The binder covered a largely nonpolar surface of a DUF6221 family protein from an unclassified Rhodococcus, formed by two helical stretches and the aromatic-rich loop between them. It was a 64-residue minibinder with two helices of its own.

Target sequence: MNITDFIEARLREDESIARQALHPDAKEPGVWMTEHHNSQYNDEPDRCHIAEDRKGHYWDVANEVYIPNAEHMARHDPARVLREVNAKRTTLTLLEHWPSWAVPGYDGNLPVRIALRHMAAVYADHPDYDPTWA

Starting binder sequence: GFTEEEEAEAEARLIVIAITDNADELAAVADSGDPEAIPELADRLGEQVKERFEKYLEENEKKS

The predicted pose of the binder on its target:
Amino acid sequence: MNITDFIEARLREDESIARQALHPDAKEPGVWMTEHHNSQYNDEPDRCHIAEDRKGHYWDVANEVYIPNAEHMARHDPARVLREVNAKRTTLTLLEHWPSWAVPGYDGNLPVRIALRHMAAVYADHPDYDPTWA
Amino acid sequence: GFTEEEEAEAEARLIVIAITDNADELAAVADSGDPEAIPELADRLGEQVKERFEKYLEENEKKS
């Protein structure tokens, strides 16, 4: 599997998971936020919910998540993942059209291949990852 | 001096910087649907990277 095919396969997987998390009634598809308890009567001050605005009402995506975990999960919501996937796909196409400085004895495509190796390294734990890309 | 691999790694970093510095335009190109927009962007950023890479190589020679 060449490196570009590998990266595209991983992006399709990321996209599929993010799209499956979208709710049809969401005001902003895939946007999550932390929602804290009413502090006056809260026995679990270290936890909050992750919520989504559905037609003007907040509905729980996840309940009683430790606040640092909830903040991380909400920051990396489906909407952000989809934007990252789109940016990465456009970056792959940009690199495909990147001009090379063809001179005898110099591989003008080596810098682009190195950039692709950096992108693939995000997925280095995947079984299809080729260790020679490191 | 640097090896060819080390110079190529430096140029690769300049490519990533150019893409990152132009992230808003990259997003706009992604939304446009214009088949010419990506090749045009690649040509423009490629020229910017070429100029910066040539300067990097000149500075590296002065330090060696």

All structures and binding outcomes here were computational estimates, and none was measured. Residues numbered up to 64 below belong to the binder, and higher numbers to the target. At the start, binder helix 1 ran from target Y106 and P111 past W98 to T90, and helix 2 returned along L94, H97, W98 and W101. Each mutant was made from, and compared with, the best design so far, called the parent sequence.

Once V16->L was made, the predicted interaction with the target was strengthened. V16, in helix 1, had no lasting contact with the target, whereas leucine reached A115 and H118. Binder A12 also gained contact with A115, I19 with L95, and E47 with W101. The longer nonpolar side chain probably filled space that valine could not reach, and leucine also suits a helix better. The mutation was carried forward.

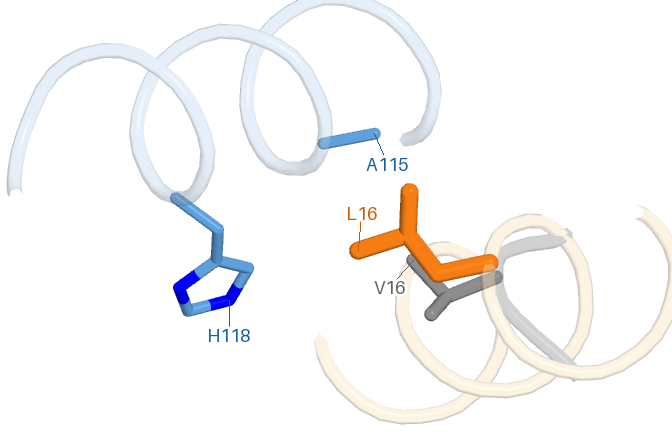
V16->L beside target A115 and H118, with the old side chain in gray, the new one in orange and target residues in blue. Only one of the repeated predictions is pictured each time, with dashes for its possible hydrogen bonds; some don't hold up in repeat predictions, and the text doesn't count them.

The A42->V/L45->Y mutant was compared with the parent sequence, and its predicted binding was far worse. In helix 2, V42 kept alanine's contacts with target L94 and H97, while Y45 touched L94 as well as W98. Hydrogen bonds appeared elsewhere, but binder I15 lost P111, I19 lost L95 and P39 lost H97. The added bulk of either residue may have disturbed the fit, and the pair was dropped.

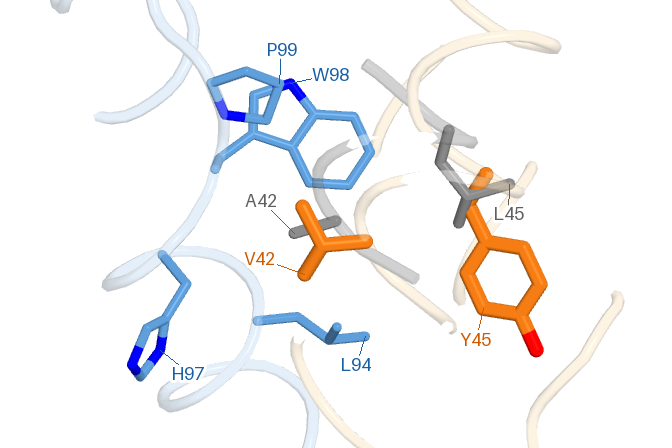
A42->V/L45->Y with target L94, H97, W98 and P99.

The model suggested that L41->P/L45->H left affinity far lower than before. The two leucines had rested on target L94 and W98; proline made no stable contact and histidine only grazed W98. Binder L26, I38 and P39 also lost contacts. Proline may have distorted helix 2, or the more polar histidine may have been a poor partner for the tryptophan. Neither mutation was kept.

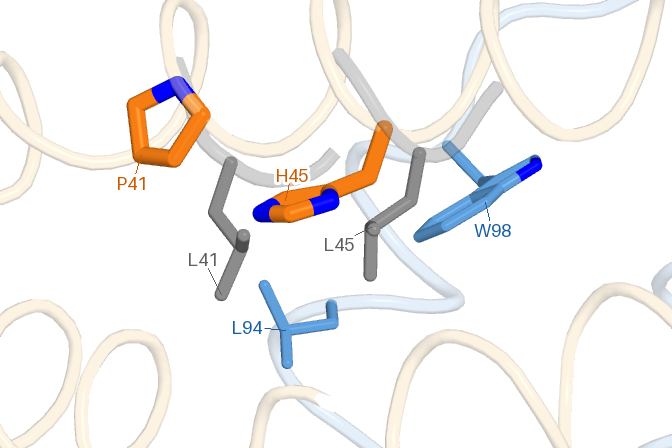
L41->P/L45->H with target L94 and W98.

The A12->F/E47->Q substitutions were predicted to be about neutral for affinity. F12 retained alanine's contacts with target P111, I114 and A115 and added H118, while Q47 largely withdrew from W101. However, binder L16 lost A115 and H118, and E9 lost its hydrogen bond to H118. The ring seemed to take over surface that its neighbors had already covered. The parent sequence stayed.

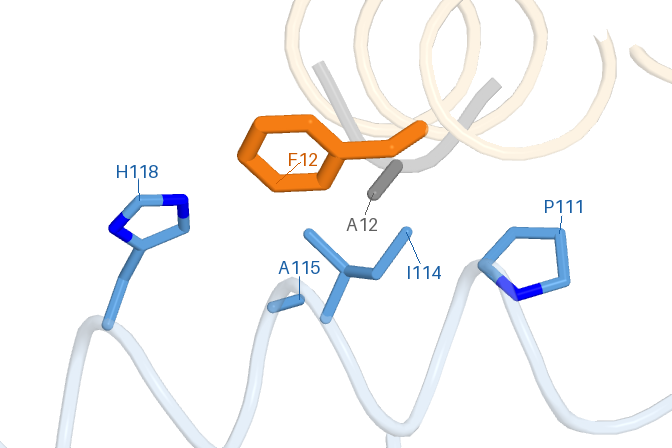
A12->F with target P111, I114, A115 and H118.

For I19->F, predicted affinity was severely compromised. In helix 1, I19 had nestled against target T91, L94 and L95. Phenylalanine kept these partners and added W98, while binder A42 shifted from L94 to W98. With hydrogen bonds also gained elsewhere, the contacts did not explain so large a loss, though a rigid ring may have fitted this site poorly. Isoleucine was retained.

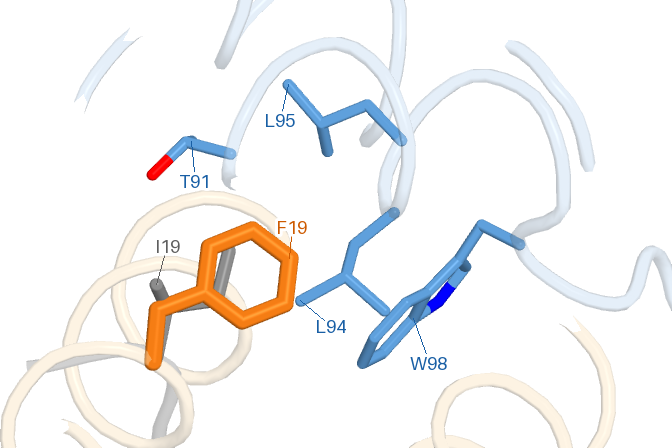
I19->F among target T91, L94, L95 and W98.

With L26->S in place, the modelled interaction grew stronger. This helix 1 leucine had lain against target T90, whereas serine only brushed T90 and L94, and binder A42 lost its contact with L94. No new contact accounted for the gain. Possibly a small polar residue was easier to accommodate beside the threonine. S26 became part of the parent sequence.

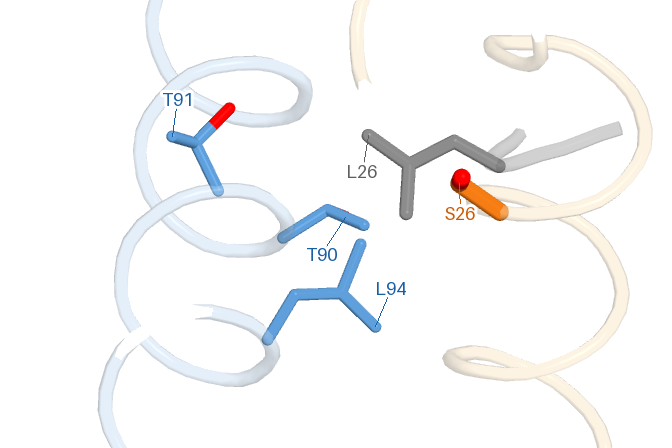
L26->S near target T90, T91 and L94.

Set against the parent sequence, the E11->A/I38->N mutant was predicted to bind worse. A11 still touched target P111 and added P104, but could not form glutamate's hydrogen bond to Y106. N38 kept isoleucine's contacts with T93 and H97, although with a polar amide in place of hydrocarbon. Either the missing bond or the reduced nonpolar surface could have been responsible, and both mutations were discarded.

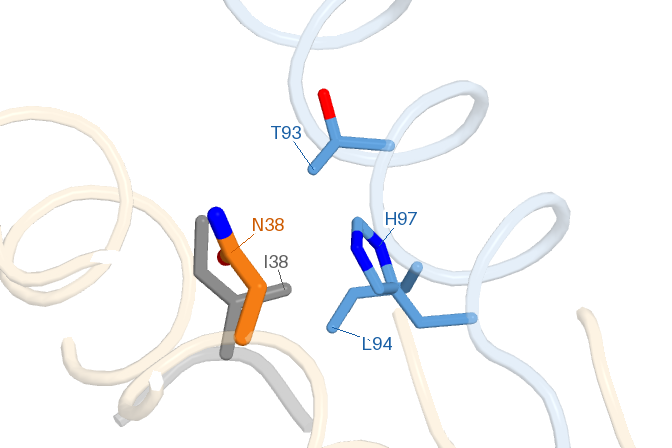
I38->N with target T93, L94 and H97.

According to the model, A8->P left affinity about where it was. Alanine, early in helix 1, had touched target L110 and P111. Proline extended this to Y106 and I114, but binder E4 lost its contact with Y106. That loss, or the strain of proline in a helix, may have offset the wider packing. A8 stayed.

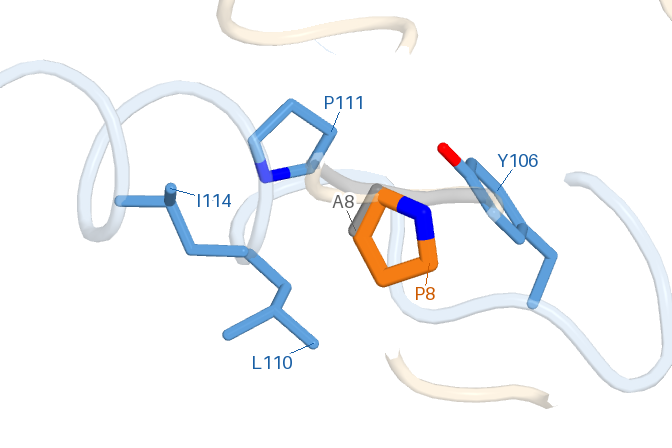
A8->P with target Y106, L110, P111 and I114.

The K50->M substitution was essentially neutral for computed affinity. In helix 2, lysine had leaned on target W101, and methionine did the same while also reaching A102. Both offer a long, flexible chain to an aromatic ring, which suggested that the charge mattered little here. The mutation was not adopted.

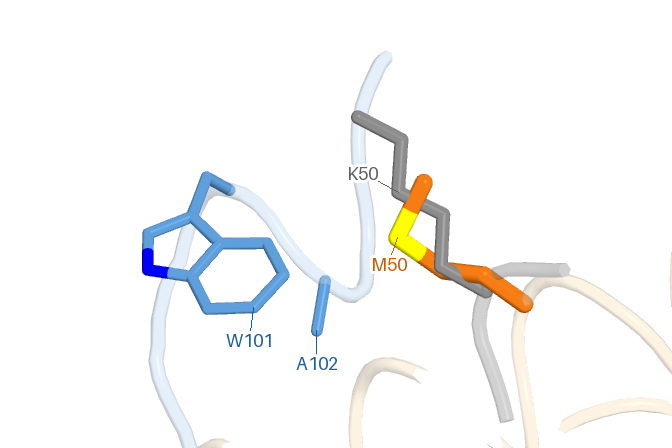
K50->M beside target W101 and A102.

Predicted affinity for A27->N was classed as unaltered. Alanine, in helix 1, had scarcely reached target T90, and asparagine formed a hydrogen bond to it. Such a bond replaces others that both groups could make with water, which may be why it brought no clear benefit. The parent sequence kept A27.

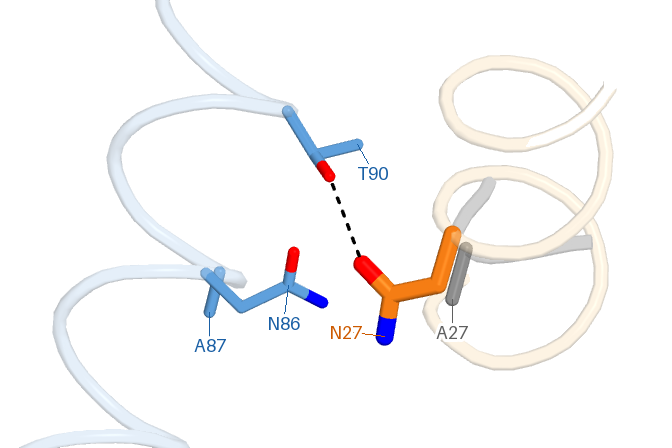
A27->N near target N86, A87 and T90.

Once A30->V/F53->L was introduced, the computed interaction was strengthened. Late in helix 1, A30 had only skimmed target T90, whereas valine sat against T90 and T93, whose methyl groups suit a small nonpolar partner. In helix 2, F53 had grazed Y106, and leucine had no persistent contact. Binder I19 lost L95, and V49 lost W98. The valine packing was a plausible source of the gain, but neither mutation was tested alone. Both were carried forward.

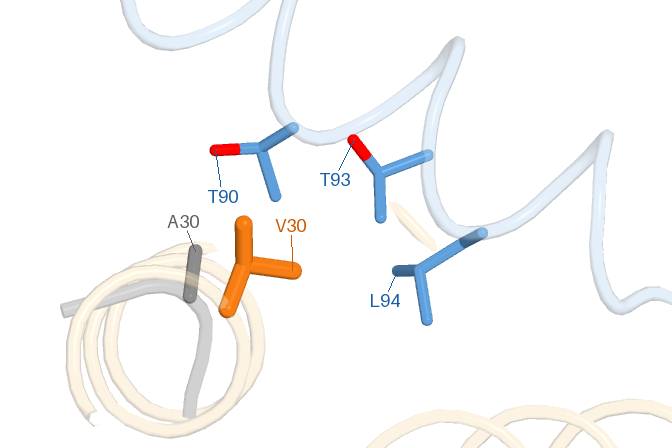
A30->V with target T90, T93 and L94.

The S64->N mutant was judged about equivalent to the parent sequence in predicted binding. Neither residue, at the binder's C-terminus, held any regular contact with the target, so a swap of small polar side chains probably had little to act on. The hydrogen bond from binder E11 to target Y106 disappeared without evident cost. S64 was retained.

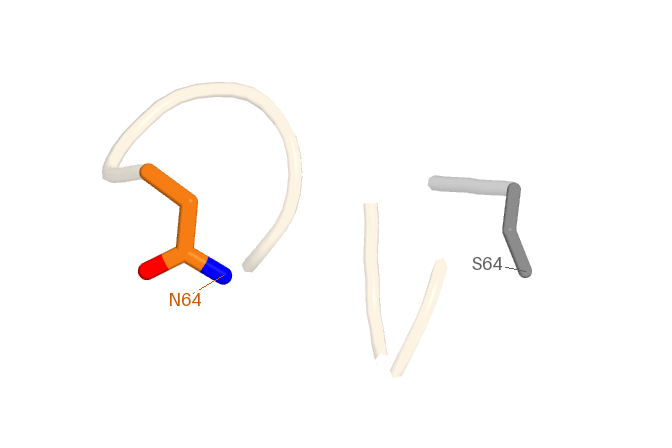
S64->N, with the old binder laid onto the new pose and no target residue close enough to draw.

The model indicated that L45->N/K50->S left affinity lower than before. N45 still met target W98, but S50 nearly lost the contact that lysine had made with W101. Binder V49 regained W98. Shorter polar side chains probably covered the tryptophans less well, although the share of each mutation was unresolved. The pair was set aside.

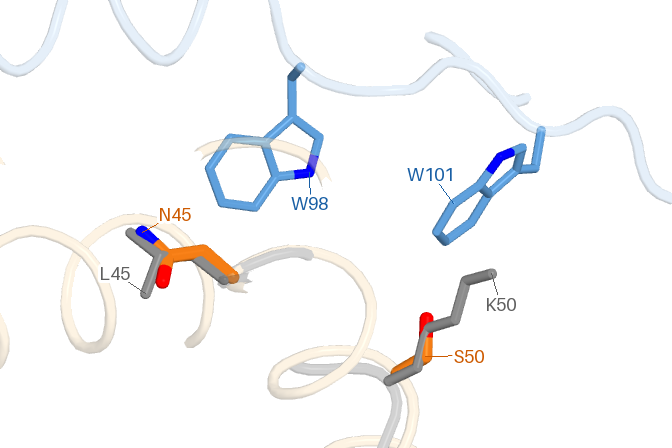
L45->N/K50->S with target W98 and W101.

The Q48->I substitution was expected to have little effect on affinity. Neither glutamine nor isoleucine engaged the target from this helix 2 position, so the added nonpolar surface had no partner there. Binder K50 lost its contact with W101, which hinted that this contact was dispensable. The parent sequence was unchanged.

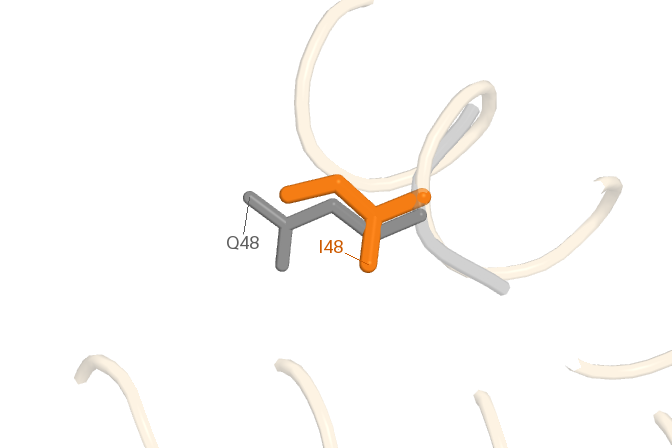
Q48->I, with no target residue near enough to be shown.

For P39->D, modelled affinity was effectively unaltered. Proline, near the start of helix 2, had rested against target H97, and aspartate hydrogen-bonded to the same residue. Histidine offers both a flat ring and polar nitrogens, and the two ways of meeting it appeared to be of similar value. P39 was kept.

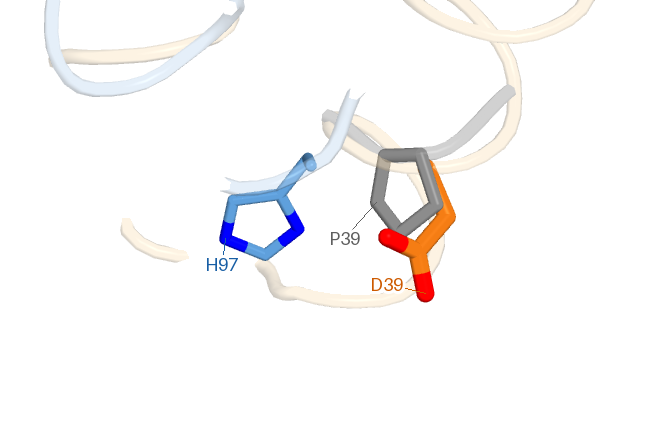
P39->D beside target H97.

After L41->S, the predicted interaction remained much as in the parent sequence. Leucine had lain against target L94, which serine hardly reached, and binder E11 lost its hydrogen bond to Y106. A large side chain thus seemed unnecessary at 41, so the earlier loss with L41->P/L45->H more likely came from proline's effect on the backbone or from H45. The serine was not carried forward.

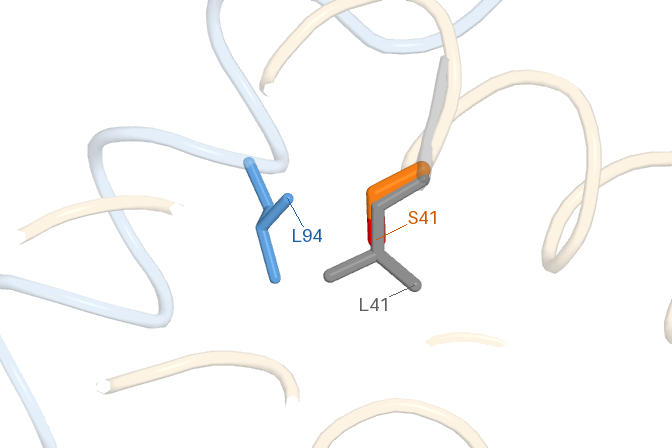
L41->S beside target L94.

The E9->D/A12->Q mutant was weighed against the parent sequence, and its computed binding was comparable. The shorter D9 lost the hydrogen bond to target H118, and Q12 kept P111 and I114 but not A115. Binder L16 lost A115 and H118, as it had in the mutant containing F12, and I15 lost P111. New contacts from E4 to L110 and from E7 to Y106 may have compensated. Neither mutation was adopted.

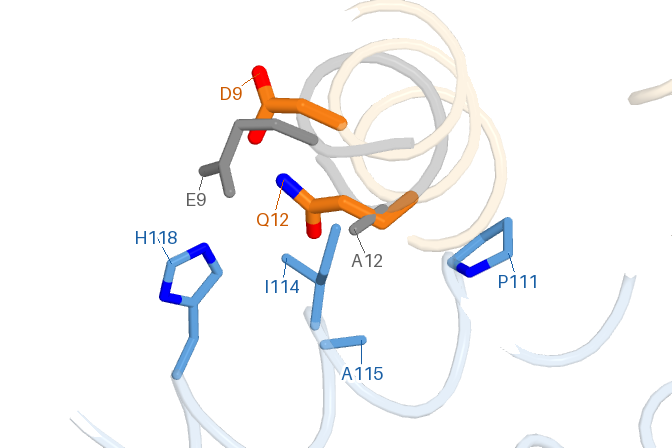
E9->D/A12->Q with target P111, I114, A115 and H118.

The model suggested that I15->L/I38->M lowered affinity. L15 kept target W98 and P111 and added V112, while M38 kept T93 and H97 and added L94. The contacts therefore did not explain the decline. The compact, branched shape of isoleucine may have fitted better at one or both sites, and both isoleucines were retained.

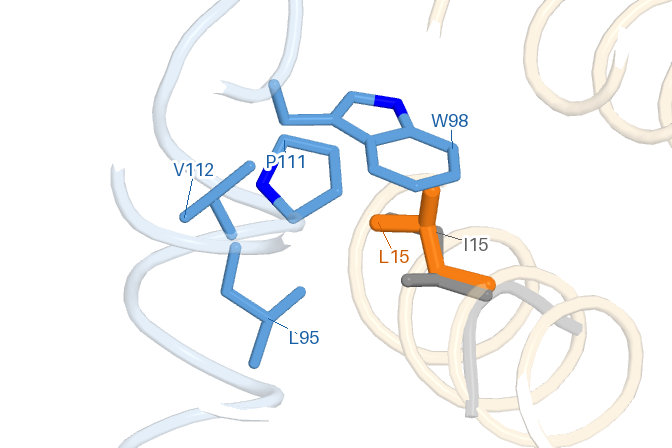
I15->L with target L95, W98, P111 and V112.

The best design overall carried V16->L/L26->S/A30->V/F53->L. It was predicted to bind far better than the starting design, and its interface was modelled with confidence.

Final binder sequence: GFTEEEEAEAEARLILIAITDNADESAAVVDSGDPEAIPELADRLGEQVKERLEKYLEENEKKS

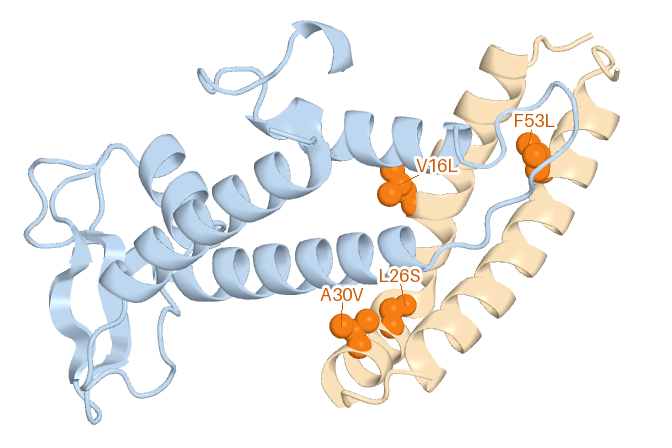
The final complex, with the target in pale blue, the binder in pale orange and side chains that differ from the start as orange spheres.

On this target, the predictions favored closely fitting aliphatic side chains of modest size. Along binder helix 1, these were A8 and A12 around target P111, I15 against W98 and P111, leucine at 16 reaching A115 and H118, and I19 against T91, L94 and W98. Near target T90, serine was preferred to leucine at 26, and valine at 30 was favored in combination with L53. On helix 2, the favored set was I38 against T93 and H97, a small A42 against H97 and W98, and L45 on W98. Position 50 accepted lysine or methionine beside W101, position 39 accepted aspartate, and position 41 accepted serine.

The predictions argued against phenylalanine at 19 and, on the evidence of paired mutations only, against extra bulk at 42 and 45, proline at 41, polar replacements for L45, and exchanging the isoleucines at 15 and 38. New hydrogen bonds to target T90 or H97 and larger residues at binder position 12 brought no clear predicted gain. How well a side chain fitted appeared to matter more than how much of the target it touched.